# An antibody Fv against the RelE/StbE mRNA interferase

The surface this antibody covers on RelE/StbE, a bacterial mRNA interferase, takes in a helix, several strands and the loops around them. All structures here are models, and every verdict on binding comes from a computed assessment of the interface, not an experiment.

Target sequence: MPFEILYHPDVKLYDLQNIDKKTREKIKNVIEKRLRVAPQHYGKPLRKTLKGYWKLRVGDYRVVFKISGDEIWILGIIHRKDVY

Starting antibody: VH: QVQLVQSGAEVKKPGASVKVSCKASGYTFTRYVIHWVRQAPGQGLEWMGTIFPKNGIINYAQKFQGRVSMTRDTSTSTVYMELSSLRYEDTAVYYCARGGVWRLGDILIPLQWVLAYWGQGTLVTVSS VL: QSVLTQPASVSGSPGQSITISCTGTSSDIGKYEYVSWYQQHPGKAPKLMIYEVDERPSGVSSRFSGSKSGNTASLTISGLQAEDEADYYCFSFNENKPRVFGGGTKLTVL

A model of the two together, with the target as the first chain:
Amino acid sequence: MPFEILYHPDVKLYDLQNIDKKTREKIKNVIEKRLRVAPQHYGKPLRKTLKGYWKLRVGDYRVVFKISGDEIWILGIIHRKDVY
Amino acid sequence: QVQLVQSGAEVKKPGASVKVSCKASGYTFTRYVIHWVRQAPGQGLEWMGTIFPKNGIINYAQKFQGRVSMTRDTSTSTVYMELSSLRYEDTAVYYCARGGVWRLGDILIPLQWVLAYWGQGTLVTVSS
Amino acid sequence: QSVLTQPASVSGSPGQSITISCTGTSSDIGKYEYVSWYQQHPGKAPKLMIYEVDERPSGVSSRFSGSKSGNTASLTISGLQAEDEADYYCFSFNENKPRVFGGGTKLTVL
């Protein structure tokens, strides 16, 4: 069952705008190809106490997302240098 | 410790401009949006706009479009809000506020539309 | 301009619970989980009390809680105390930028 991908407004307004166009398109493509079909296969859960929250690595970026029913909310696209 | 320290109170005449500064410390300045919010005496909070220090992306409330200018100086970790063509109804306390953060395990996600930290406010009085 | 509607005032006695509402539309509060609440004492800057509908920042009392049903978000204060007397504002995302504050609610503790 494919999931609907929804982006948090801050991701659209800030996260994506800080990434060059080519890298941004690569990240979006990976999200659409992998998470839409098999989010739990490609993602890793953040912690067992954070139900429904996951991460996916795309190059130097971490995509943080939530699975809620048949929706996936992209909550952050964070460069590895900014995780800490 | 996150701190936002604003410039001092200003008294201006109608038609003048005012420029309020907001100096940030205790965090990575370029990672978080700064909001400007004002409050006229006895009135509610009114959102004016945002600036993202990393790349200068600005969003203004439509009401202030054309009269407000927001800038930043990354070398001093300071944002500025300038309001021009001042009127009596622009008398207000002007606040800067920083975006928030959501801790999800070992990852910190900026929540840029959550006003988590506030400056002390700057009273701007417009009088003749 | 803003379409977030709050009651102008609410009141309660010490120890009681009170609820402050913030009503928007199906295209903001009804659609998204991006409601935050701010407390403001006279002469002071606002303080974040609740974000993302029901999340509480570190250092905010568990007496404060948030919820949402349909197009209405609610802030609930249990065990009401004198220091809770303040103005309360909601803030929410809408489909169009920018976001806006509700008109504010004055809480009086009798």

Residues are numbered sequentially along each chain, not by an antibody scheme. The target's helix presents Pro9, Asp10, Leu13, Tyr14, Asp15, Gln17 and Asn18. Its strands offer the largely hydrophobic Tyr53, Val64, Trp73, Leu75 and Ile78. Each mutant is compared with the baseline, the best design so far.

## Heavy-chain Arg31 to Leu, Ile107 to Gly and Pro110 to Lys

This mutant scores far below the starting design and has no reliable pose. In the baseline, CDR-H1 Arg31 hydrogen-bonds to the backbone of target Asp82, which leucine's side chain cannot do. In CDR-H3, Ile107 lies against target Lys55 and Val64, and Pro110 grazes target Asp10. Lost contacts and a floppier loop could both contribute.

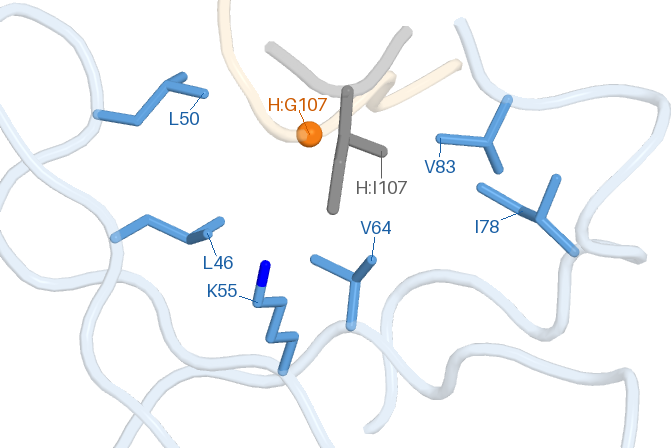
Heavy-chain Ile107 to Gly near target Leu46, Lys55, Val64 and Ile78, with the old side chain gray, the new orange and the target blue. Dashes in these pictures mark polar contacts in a single prediction; only those that persist from model to model count as bonds in the text.

## Light-chain Tyr34 to Phe and Arg99 to Tyr

Predicted affinity decreases, and the pair is dropped. CDR-L1 Tyr34 rests on target His8 and Pro9, while CDR-L3 Arg99 has no consistent partner. The mutant cannot be placed with confidence, and the old contacts do not explain the loss.

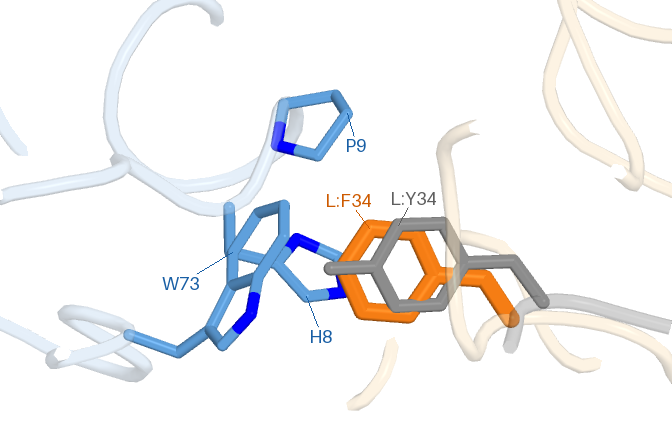
Light-chain Tyr34 to Phe beside target His8, Pro9 and Trp73.

## Heavy-chain Asn55 to Tyr and light-chain Phe93 to Tyr

These changes are predicted to diminish binding sharply, so the baseline stands. CDR-H2 Asn55 hydrogen-bonds to target Asn18, and CDR-L3 Phe93 covers target Pro9. A bulky ring may fit poorly at position 55, though without a dependable pose that is a guess.

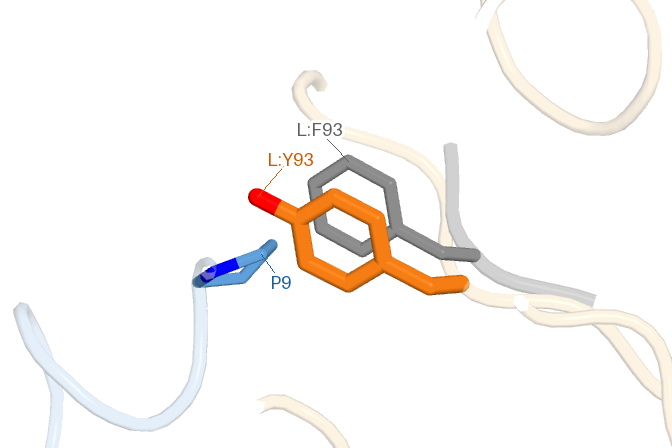
Light-chain Phe93 to Tyr near target Pro9, with the mutant overlaid on the earlier pose.

## Heavy-chain Ile57 to Val and Gly105 to Leu

The mutant scores about level with the baseline and is not kept. Shortening CDR-H2 Ile57 loses its contact with target Gln17. In CDR-H3, Gly105 only brushes target Arg47 and Leu50, whereas leucine meets target His8 and Leu75. The antibody also sits differently, so this is more than a local exchange of contacts.

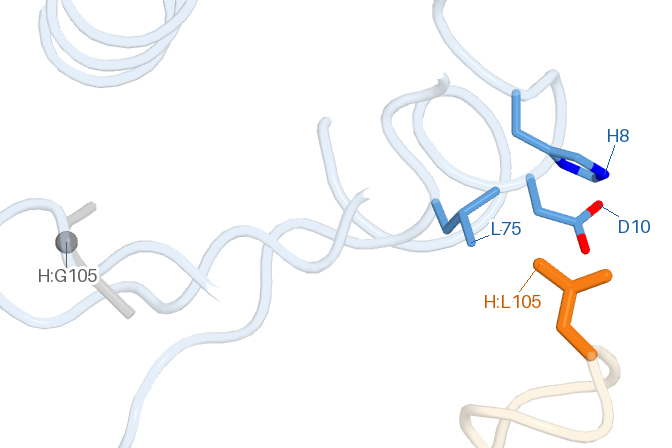
Heavy-chain Gly105 to Leu near target His8, Asp10 and Leu75, with the old binder overlaid on the new pose.

## Heavy-chain Leu108 to Gly and light-chain Arg99 to Ser

This pair is expected to hurt and is discarded. CDR-H3 Leu108 makes only glancing contact with target Ile78 and Val83, and Arg99 has no stable contact to lose. Glycine might loosen the loop, but the mutant's placement is too uncertain to tell.

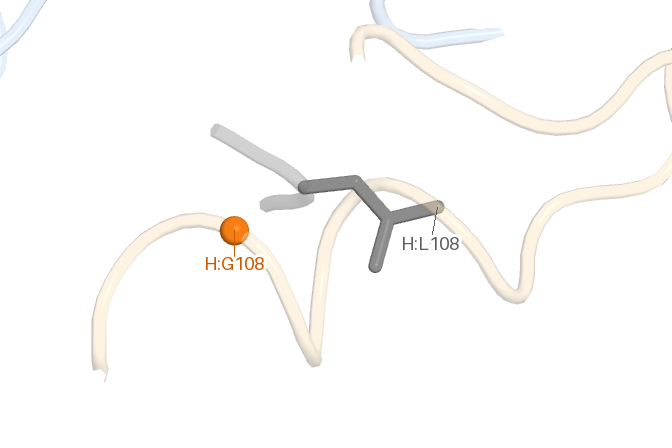
Heavy-chain Leu108 to Gly, with no target residue near enough to draw.

## Heavy-chain Leu104 to Val, light-chain Phe93 to Ile and Arg99 to Lys

The mutant is inferior by the score, leaving the starting design in place. CDR-H3 Leu104 nestles against target Leu46 and Tyr53, which the shorter valine may struggle to reach. Isoleucine removes the ring over target Pro9, while lysine preserves the charge at position 99. No trustworthy pose emerges to separate these effects.

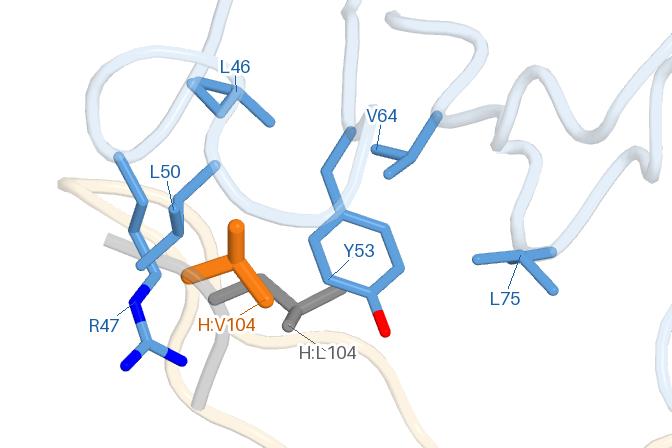
Heavy-chain Leu104 to Val among target Leu46, Arg47, Tyr53 and Val64.

## Heavy-chain Trp102 to Phe and Leu108 to Thr, light-chain Tyr34 to Phe

Predicted affinity increases, and all three changes enter the baseline. CDR-H3 Phe102 keeps tryptophan's contact with target Tyr53, and Thr108 still skims target Ile78. Light-chain Phe34 retains target His8 and trades Pro9 for Trp73 and Leu75, greasy neighbors that plausibly suit a ring without a hydroxyl. Heavy-chain Trp113 also reaches target Leu75.

Tyr34 to Phe has already appeared in a losing mutant, so it cannot take the credit alone.

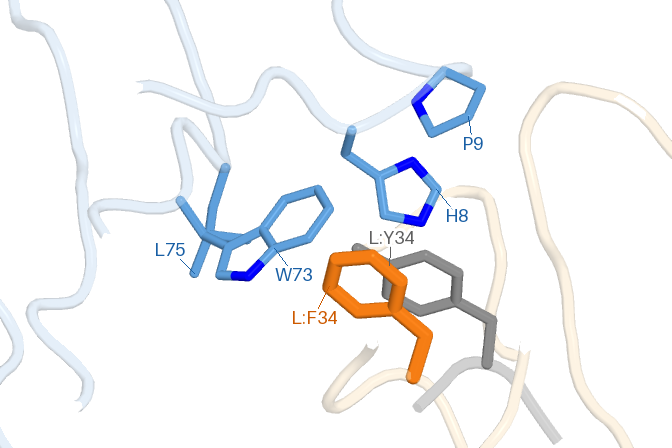
Light-chain Tyr34 to Phe with target His8, Pro9, Trp73 and Leu75.

## Heavy-chain Ile109 to Asp and light-chain Phe34 to Tyr

The mutant falls far below the baseline by the score and is set aside, with no convincing pose. CDR-H3 Ile109 sits on target Val64, Leu75 and Ile78, where a carboxylate would shed water without finding a compensating charge. That seems the likelier cause, since the starting design accommodates light-chain Tyr34.

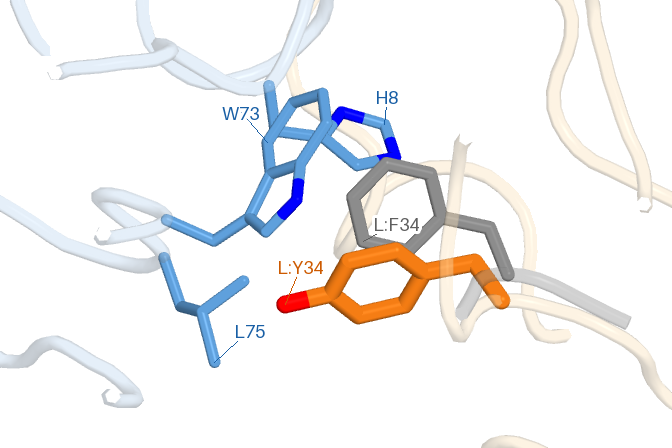
Light-chain Phe34 to Tyr near target His8, Trp73 and Leu75, with the mutant overlaid on the earlier pose.

## Heavy-chain Phe52 to Gly, Ile57 to Tyr and Gln112 to Arg

Together these are predicted to diminish binding, and none is kept. CDR-H2 Phe52 presses on target Tyr14, which glycine hardly reaches. Tyr57 keeps target Leu13 and shifts from Gln17 to Tyr14, while CDR-H3 Arg112 adds a salt bridge to target Asp15. Losing the ring at position 52, along with heavy-chain Thr50's hydrogen bond to target Tyr14, may outweigh those gains.

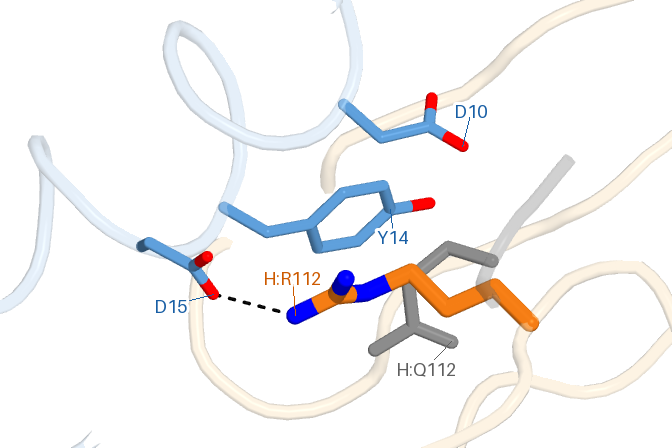
Heavy-chain Gln112 to Arg beside target Asp10, Tyr14 and Asp15.

## Heavy-chain Gln112 to Tyr and light-chain Lys31 to Arg

This mutant scores above the baseline and replaces it. Tyr112 preserves glutamine's packing on target Asp10 and Tyr14 and adds a hydrogen bond to Asp15. In CDR-L1, Lys31 barely reaches target Leu6, Glu71 and Trp73, but arginine forms a salt bridge with Glu71. Both changes supply a partner for an acidic side chain, so either could help.

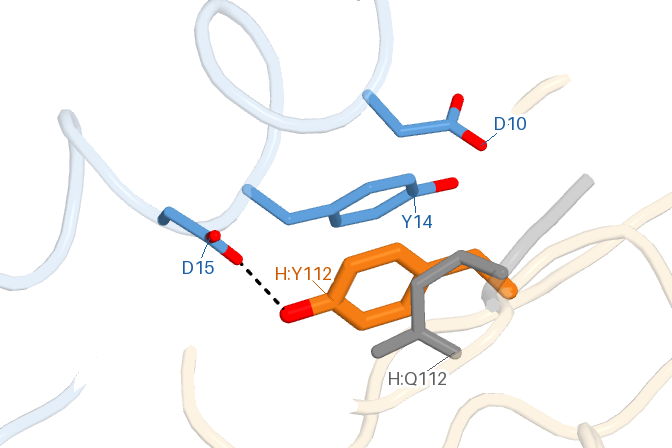
Heavy-chain Gln112 to Tyr beside target Asp10, Tyr14 and Asp15.

## Heavy-chain Asn55 to Leu and light-chain Arg99 to Tyr

The pair is predicted to boost binding and is carried forward. Asn55 by now only grazes target Gln17 and Asn18, whereas leucine lies against both: polar side chains have carbon stems that a hydrophobic residue can cover. Light-chain Arg99 has acquired a salt bridge to target Asp10 in this baseline, and tyrosine substitutes a hydrogen bond. Heavy-chain Trp113 also gains target His8 and Leu75.

Both changes from the losing light-chain pair, Phe34 and Tyr99, now belong to the baseline, suggesting that their value depends on context.

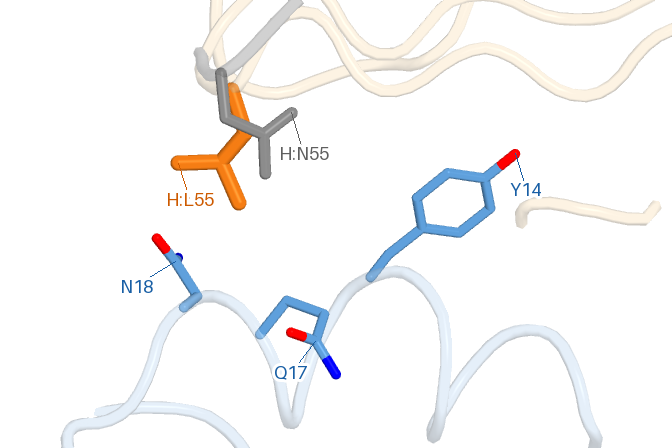
Heavy-chain Asn55 to Leu near target Tyr14, Gln17 and Asn18.

## Heavy-chain Tyr112 to Gln and Trp113 to Arg

Predicted affinity decreases steeply, so the baseline holds. Gln112 gives up target Asp15. In the same CDR-H3 loop, Arg113 gains a hydrogen bond to target His8 and a salt bridge to Asp10 but loses tryptophan's contact with Leu75. The new polar bonds apparently cannot make up for removing both aromatic rings.

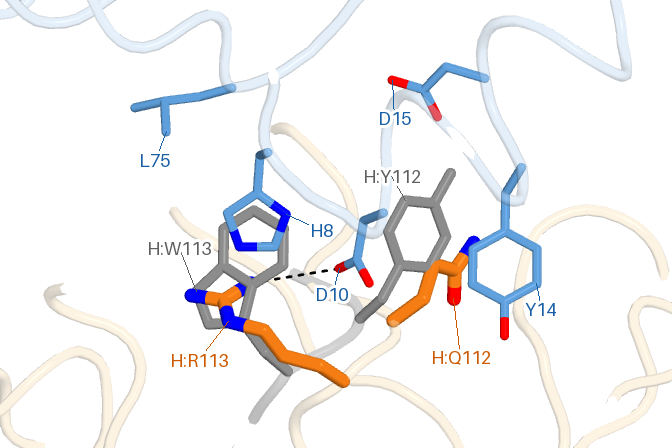
Heavy-chain Trp113 to Arg and Tyr112 to Gln with target His8, Asp10, Tyr14, Asp15 and Leu75.

## Heavy-chain Phe52 to Leu and light-chain Tyr99 to Ile

These changes are expected to hurt badly and are not adopted. Leucine lacks the flat face that Phe52 offers target Tyr14, and isoleucine cannot hydrogen-bond to target Asp10. Either loss could matter, and the mutant has no credible pose to inspect.

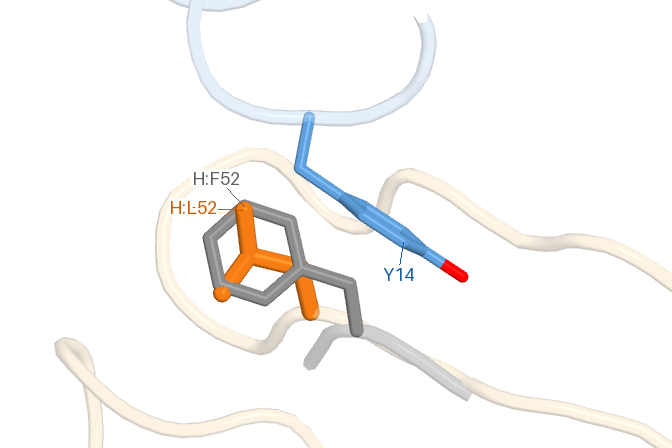
Heavy-chain Phe52 to Leu next to target Tyr14.

## Heavy-chain Ile109 to Tyr and light-chain Phe93 to Tyr

Predicted affinity is essentially unchanged, and the baseline stays. Tyr109 covers target Val64, Leu75 and Ile78 as isoleucine does, suggesting that this patch accepts different shapes of largely nonpolar side chain. Light-chain Tyr93 keeps target Pro9 but loses His8. Its tolerance here casts suspicion on heavy-chain Tyr55 in their earlier pairing, although the baseline differs.

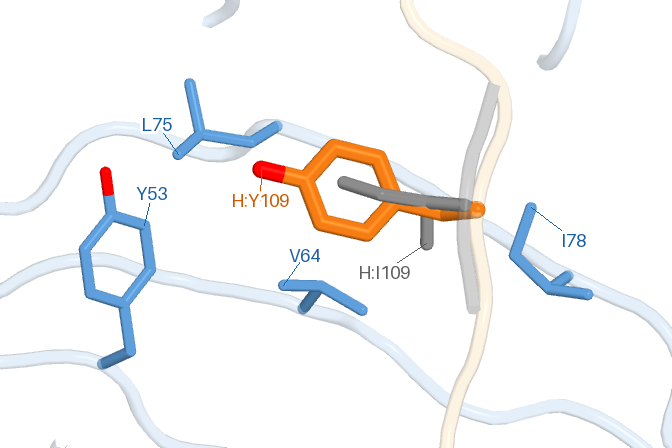
Heavy-chain Ile109 to Tyr among target Tyr53, Val64, Leu75 and Ile78.

## Light-chain Phe93 to Met and Tyr99 to Asn

This mutant scores below the baseline and is not retained. Met93 maintains the contacts with target His8 and Pro9, but the shorter Asn99 loses the hydrogen bond to target Asp10. That loss may contribute, as may the lost packing of heavy-chain Tyr112 on target Asp15 and Trp113 on target His8.

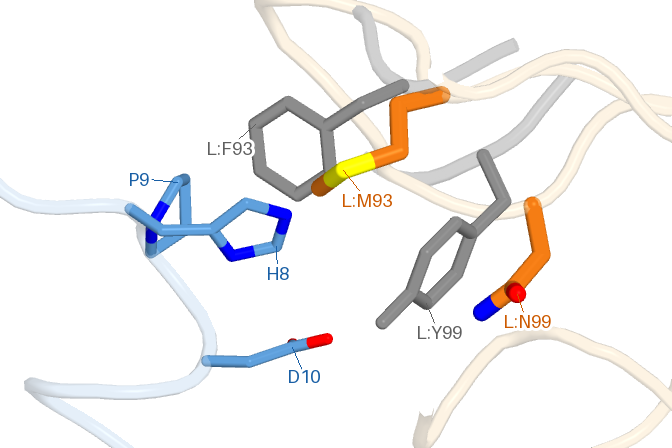
Light-chain Phe93 to Met and Tyr99 to Asn with target His8, Pro9 and Asp10.

## The final design

The best design overall carries heavy-chain Leu55, Phe102, Thr108 and Tyr112 with light-chain Arg31, Phe34 and Tyr99. It scores far above the start, and its interface is modeled with confidence.

Final sequence: VH: QVQLVQSGAEVKKPGASVKVSCKASGYTFTRYVIHWVRQAPGQGLEWMGTIFPKLGIINYAQKFQGRVSMTRDTSTSTVYMELSSLRYEDTAVYYCARGGVFRLGDITIPLYWVLAYWGQGTLVTVSS VL: QSVLTQPASVSGSPGQSITISCTGTSSDIGRYEFVSWYQQHPGKAPKLMIYEVDERPSGVSSRFSGSKSGNTASLTISGLQAEDEADYYCFSFNENKPYVFGGGTKLTVL

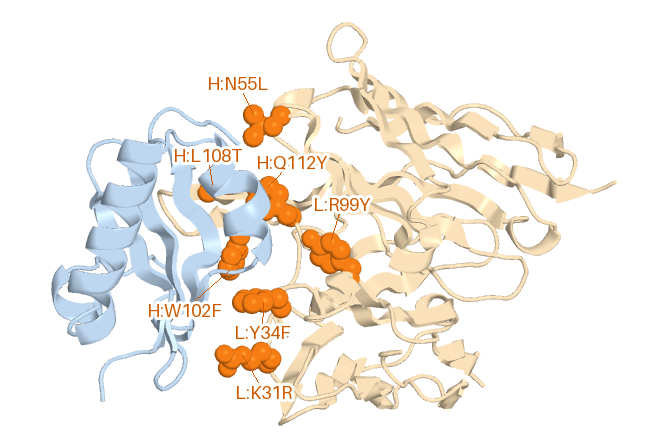
The final complex, with the target pale blue, the binder pale orange and side chains that differ from the start as orange spheres.

## What this target wants from a binder

Because changes come in groups, these preferences are inferences. Over the target's strands, the predictions favor hydrophobic cover: heavy-chain Phe102 and Leu104 on Tyr53, Ile107 and Ile109 on Val64 and Ile78, and heavy-chain Trp113 with light-chain Phe34 on Leu75.

Along the target's helix, they favor aromatic rings, with heavy-chain Phe52 on Tyr14 and light-chain Phe93 on Pro9, plus heavy-chain Leu55 against Gln17 and Asn18. Tyrosines at heavy-chain 112 and light-chain 99 supply hydrogen bonds to target Asp15 and Asp10. At the edges, heavy-chain Arg31 pairs with target Asp82, and light-chain Arg31 with target Glu71.

The predictions argue against a negative charge at heavy-chain 109, glycine in place of packing side chains, and giving up the rings at heavy-chain 52 or 113, even when the mutant gains a salt bridge.